The target is a ribbon-helix-helix domain-containing protein from Alphaproteobacteria.

Target sequence: MSTLVNRNITLKGRRTSLRLEPDMWEALFEICVRENCPIGELCTQIDEAKEDSSLTAAIRVYILIYFRNAAAAEQPSETQRAMGEAS

Starting minibinder: MVRRLVRRLLRASPREKRAYVRRLERAAGEDSFYARKFREALRRDDGRALKVLLRNMAGEEDGIVDFLRRLFLANGFSEEEFREFVRENR

Every structure and outcome here is a computed prediction, and none is a laboratory measurement.

Should the binder swap Y34L, in helix 3, count as a gain in binding? Yes, it is predicted to gain binding, and it becomes the reference, the best design so far and the base for further swaps. The tyrosine hydrogen bonds to target R7, while the leucine has no steady partner on the target. Binder R48 also loses its bond to the backbone of target R34, and binder V52 leaves target F29, so the contacts do not explain the gain.

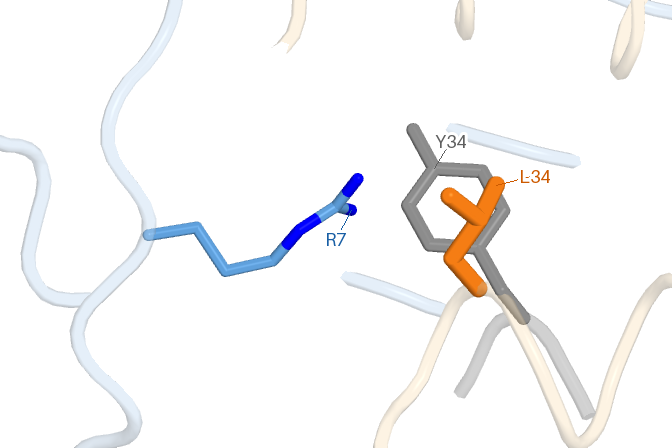
Y34L beside target R7, with the old side chain gray, the new one orange and the target's residues blue. Each close-up shows one of several predicted models, with close polar atoms joined by dashes; the text counts only contacts that most of the models share.

Which binds more strongly, the reference or a variant with R48E and N56S in helix 4 and E61D in the following loop? Neither; they are predicted to be about equivalent, and the reference stays. Serine does the asparagine's job, resting against target I39 and hydrogen bonding to its backbone. Binder positions 48 and 61 only graze the target before and after, so there may be little to lose there.

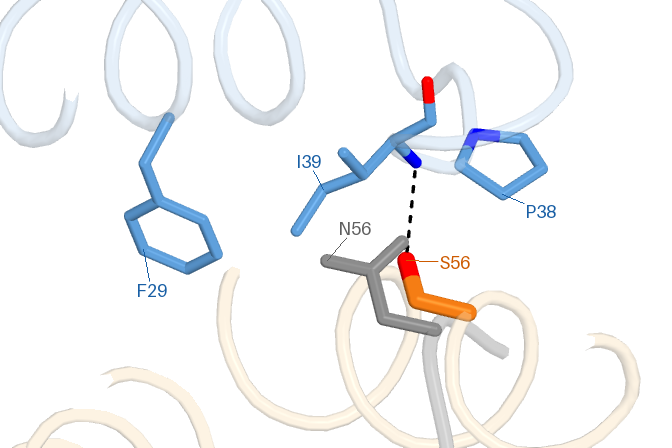
N56S with target F29, P38 and I39.

Suppose your budget covers only variants that improve binding: does F33Y in helix 3, with N56L and E61K, qualify? It doesn't; predicted binding falls sharply. Binder F33 lies against target R7, W25, E26 and F29, whereas the tyrosine keeps only E26 and F29 and hydrogen bonds to target E30. L56 loses the bond to the backbone of target I39, and K61 finds no steady partner. The binder shifts, and its K37 and L53 come off target F29. No single swap can be blamed.

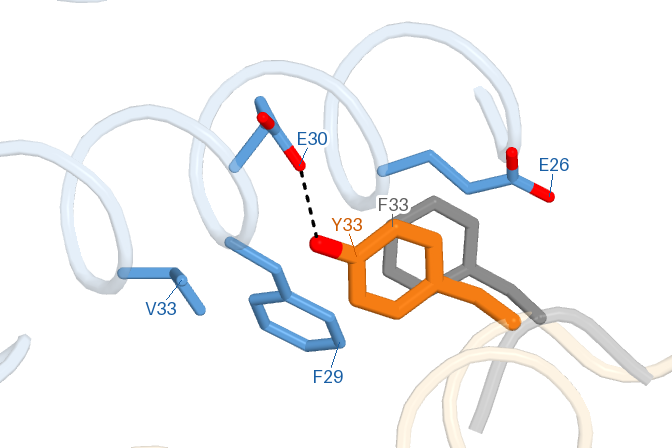
F33Y with target E26, F29, E30 and V33, the old binder laid onto the new pose.

If the binder carried R48E, K51E and R55E, all in helix 4, would it bind more strongly? No, it is expected to weaken greatly. In the reference, R48 brushes target V33 and R34, K51 brushes target N36, and R55 hydrogen bonds to N36 while leaning on target P38. The variant cannot be placed reliably. Turning three positive charges negative may repel a surface that includes target E35 and E41, besides removing the bonds of R55.

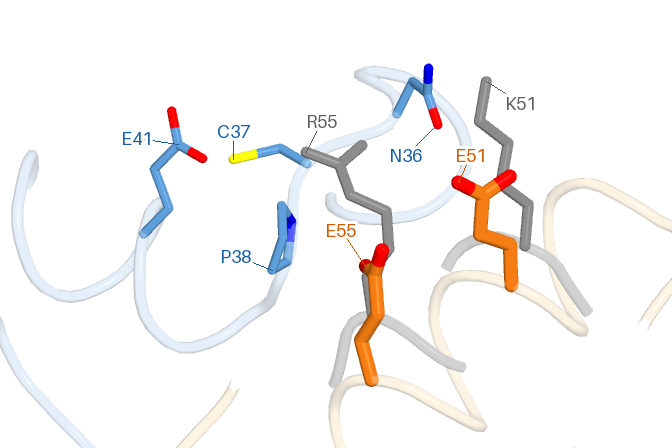
R55E and K51E with target N36, C37, P38 and E41.

Do R36H in helix 3 and L53M and G59H in helix 4 leave binding unchanged? No, computed binding drops a long way, and the binder's position becomes uncertain. Before the swaps, R36 forms a salt bridge with target E26, L53 sits against target F29, and the G59 backbone hydrogen bonds to target T10 and R15. A mostly uncharged histidine is a poor substitute in a salt bridge and is much bulkier than glycine, but this round cannot separate those possible causes.

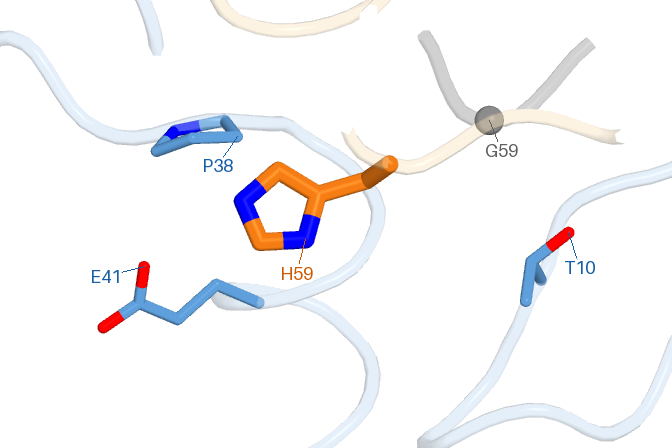
G59H with target T10, P38 and E41.

Is K37R in helix 3, with L50A and V52I in helix 4, a gain-of-binding variant? No, it suffers a large predicted loss. In the reference, K37 pairs with target E26 and lies along F29, V52 fits against target C32 and V33, and L50 has no lasting target contact. The variant gives no dependable arrangement to inspect. Isoleucine might crowd a close fit, or alanine might loosen the binder's own fold.

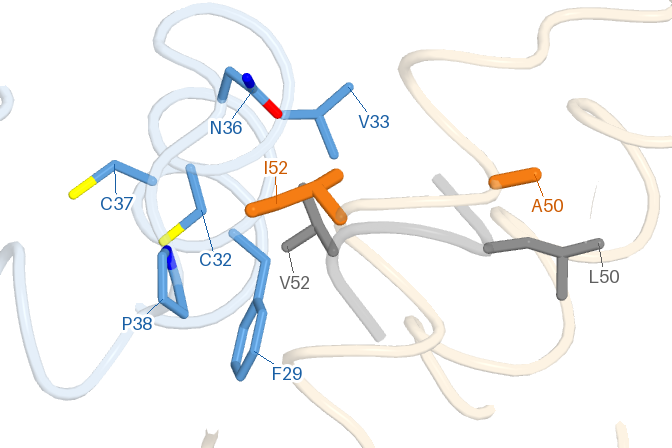
V52I and L50A with target F29, C32, V33 and N36 to P38.

How does a variant with N56S and G59S in helix 4 and E60F in the adjoining loop rank against the reference? The variant is predicted to be far stronger and becomes the reference, adding all three swaps to Y34L. Where E60 forms a salt bridge with target R7, F60 nestles against target R7, I9, W25 and I39, and its backbone bonds to target R15. Covering that largely hydrophobic patch is plausibly worth more than an exposed charge pair.

S59 touches target I9 and bonds backbone to backbone with T10, while S56 keeps the hold on target I39 and adds P38. Elsewhere, the backbone of binder A28 bonds to target R7, binder F33 trades target R7 and E26 for I39, and binder R48 regains its bond to target R34. This round alone cannot divide the credit.

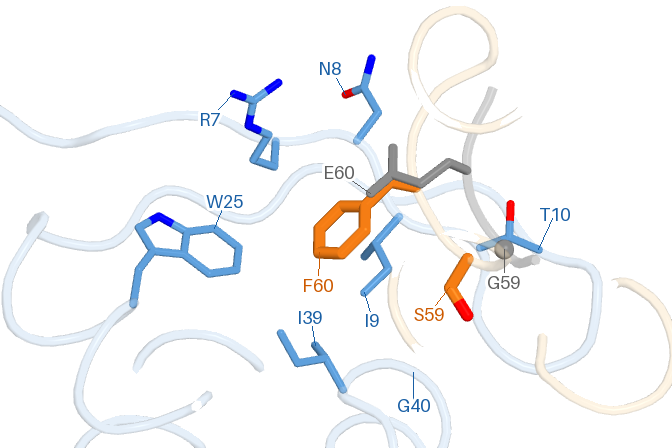
E60F and G59S with target R7 to T10, W25, I39 and G40.

If only improvements are worth paying for, does R39A in helix 3, with R48E and E61D, make the cut? It doesn't; modelled binding goes down. Binder position 39 has no steady target contact either way, and D61 keeps the contacts of E61. The visible change is at R48, whose hydrogen bonds to the backbone of target V33 and R34 give way to a glancing touch on target N36. Glutamate cannot donate hydrogen bonds to backbone carbonyls, which makes R48E the likeliest cause.

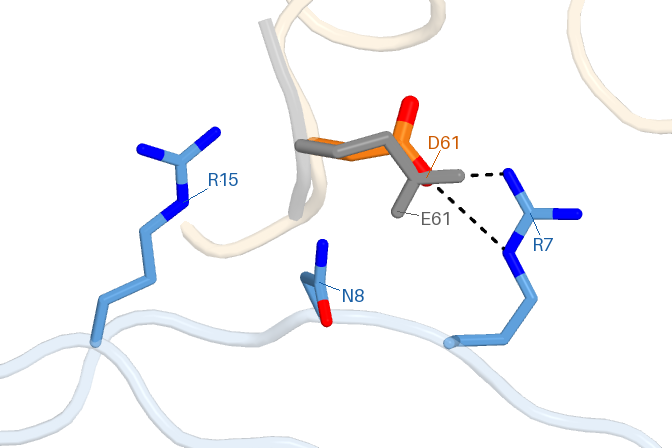
E61D with target R7, N8 and R15.

Would E61D alone strengthen binding? No, predicted binding stays about the same, and the reference keeps E61. Either acid forms a salt bridge with target R7 and a backbone-to-backbone bond with target N8. The shorter side chain seems adequate, which points to R48E or R39A in the previous round.

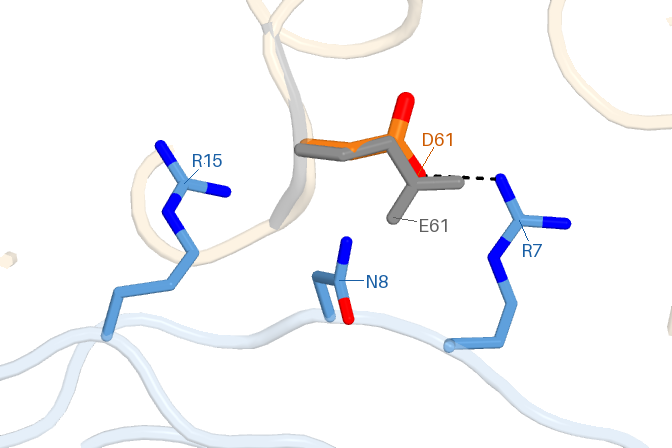
E61D as a single swap, beside target R7, N8 and R15.

Is binding unchanged by D31L, in the loop before helix 3, together with R48E and R55E? No, it is predicted to fall steeply, with no trustworthy placement of the binder. The swaps remove the arginines that bond to the backbone of target V33 and R34 and rest on target P38. D31 has no steady target contact, though that does not clear its swap of blame.

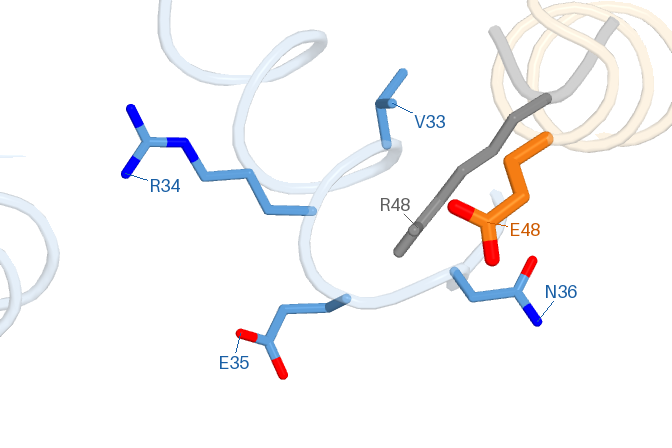
R48E with target V33, R34, E35 and N36.

Should S32G, in that same loop, with R48E and E61D be considered a gain? No, the variant loses predicted binding. The light touch of S32 on target R7 disappears, and E48 again lacks the arginine's bonds. D61 keeps the salt bridge but loses the bond to target N8. Binder F33, K37 and F60 also part from target I39, F29 and W25, respectively. R48E is again a suspect, and its apparent harmlessness in the second round fits, since R48 only grazes the target in that earlier reference.

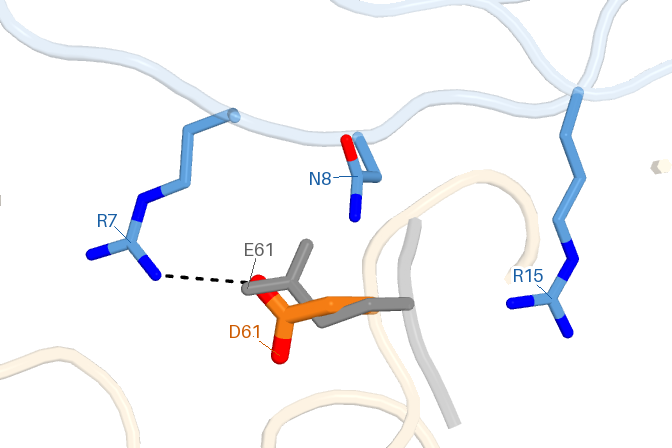
E61D near target R7, N8 and R15.

Which holds the target more tightly, the reference or D31L alone? The reference does, by a wide predicted margin, and the variant has no reliable docked position. Target contacts do not explain this, since D31 makes no lasting ones. Aspartate often stabilizes turns and the starts of helices, so it may help set up helix 3. This swap could also account for the earlier loss with R48E and R55E, so that round says little about the arginines.

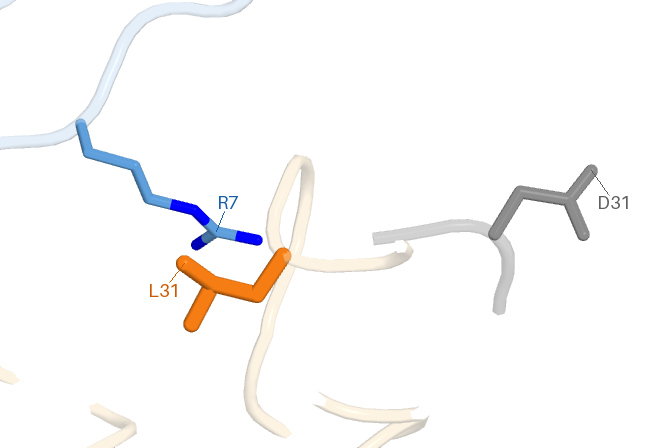
D31L near target R7, the variant laid onto the earlier design's pose.

On a budget reserved for better binders, does S56V in helix 4 earn a place? It doesn't; computed binding drops severely, and where the binder sits is unclear. Serine fits against target P38 and I39 and hydrogen bonds to the I39 backbone, a bond that asparagine also makes. Valine's branched, nonpolar side chain cannot supply it, and neither can the leucine tried earlier. The position probably needs a compact polar group.

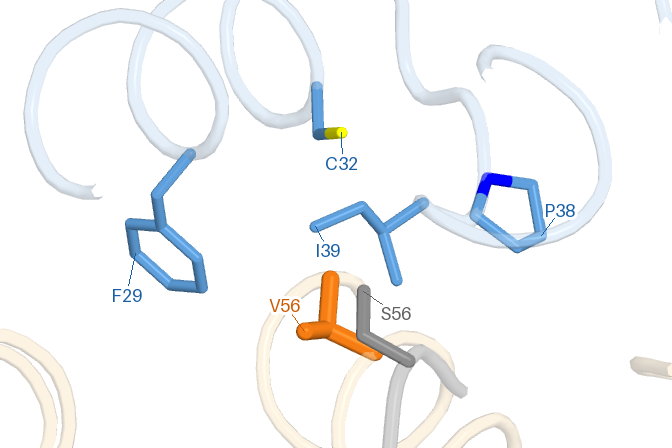
S56V with target F29, C32, P38 and I39.

If the binder carried R55I, S56K and E61A, would its grip tighten? No, it is expected to become much weaker, and no convincing complex emerges. The swaps replace the arginine on target P38, put a long, charged chain where serine meets target I39, and remove the acid paired with target R7. Given S56V, the lysine is a reasonable suspect, but any of the three could contribute.

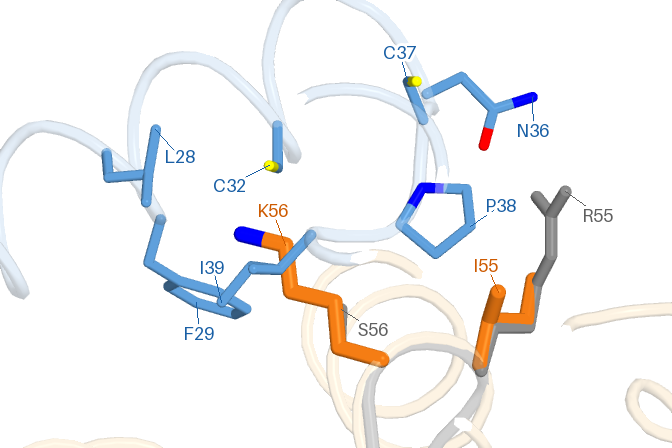
S56K and R55I with target L28, F29, C32 and N36 to I39, the variant laid onto the earlier design's pose.

Does F60E, which restores the loop's original glutamate, leave binding as it is? No, predicted binding declines heavily. The salt bridge with target R7 returns, but the ring's contacts with target I9, W25 and I39 vanish. So do the links from binder A28, F33 and R48 to target R7, I39 and R34, respectively. Because S56 and S59 remain, this round isolates F60 as a major contributor to the earlier gain.

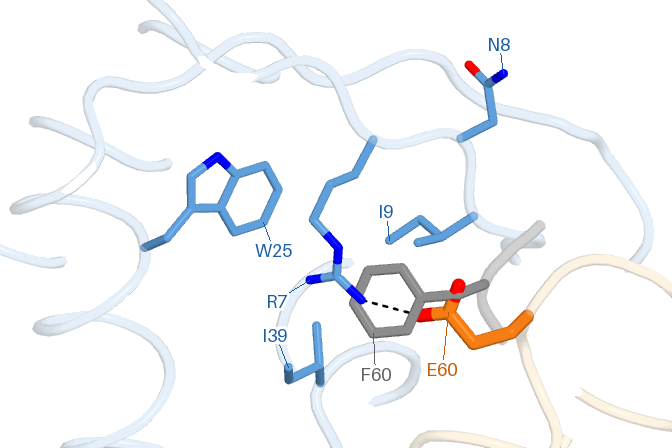
F60E with target R7, N8, I9, W25 and I39.

Does L53K, in helix 4, count as a gain-of-binding swap? No, it brings a large loss in modelled binding. Leucine presses against target F29, while lysine only skims F29 and V33. Binder L34 and F60 pick up contact with F29, but binder K37 loses it, and binder E61 loses its salt bridge with target R7. A charged side chain probably suits this hydrophobic spot poorly.

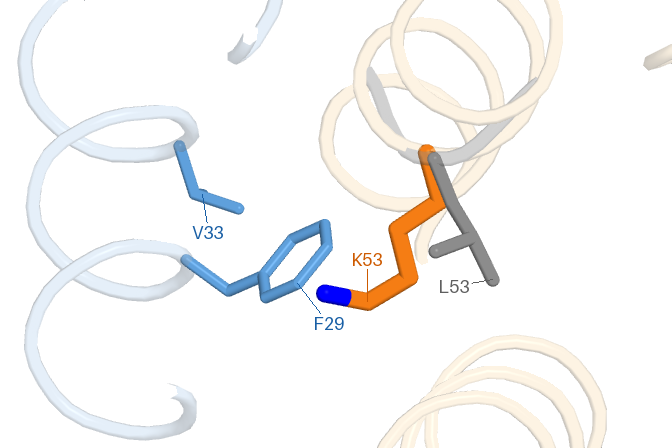
L53K with target F29 and V33.

The best design overall carries Y34L, N56S, G59S and E60F, and is predicted to bind far better than the start, with a confidently modelled interface.

Final sequence: MVRRLVRRLLRASPREKRAYVRRLERAAGEDSFLARKFREALRRDDGRALKVLLRSMASFEDGIVDFLRRLFLANGFSEEEFREFVRENR

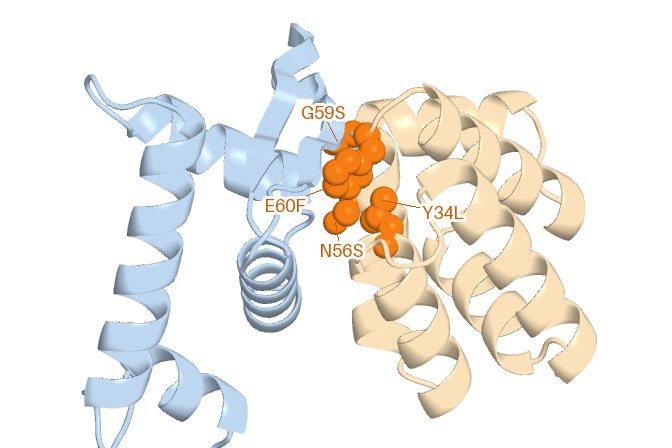
The whole final complex, with the target pale blue, the binder pale orange and the side chains that differ from the start as orange spheres.

The predictions favor a binder that covers this target's hydrophobic surface and hydrogen bonds to the backbone nearby. The clearest preferences are an aromatic ring at binder position 60, against target R7, I9, W25 and I39; a hydrophobic side chain at 53, on target F29; and a compact polar one at 56, serine or asparagine, bonding to the backbone of target I39. Binder F33 and V52 extend the hydrophobic contact, though neither is tested alone.

Around that center, the favored design has positive residues at binder 36 and 37 facing target E26, arginines at 48 and 55 along target V33 to P38, and an acid at 61 beside target R7, where glutamate and aspartate serve about equally. The predictions argue against glutamate at 60, lysine at 53 and valine at 56, and, less directly, against making the positive residues of helix 4 acidic. They also favor keeping binder D31, which appears to matter even without a steady contact with the target.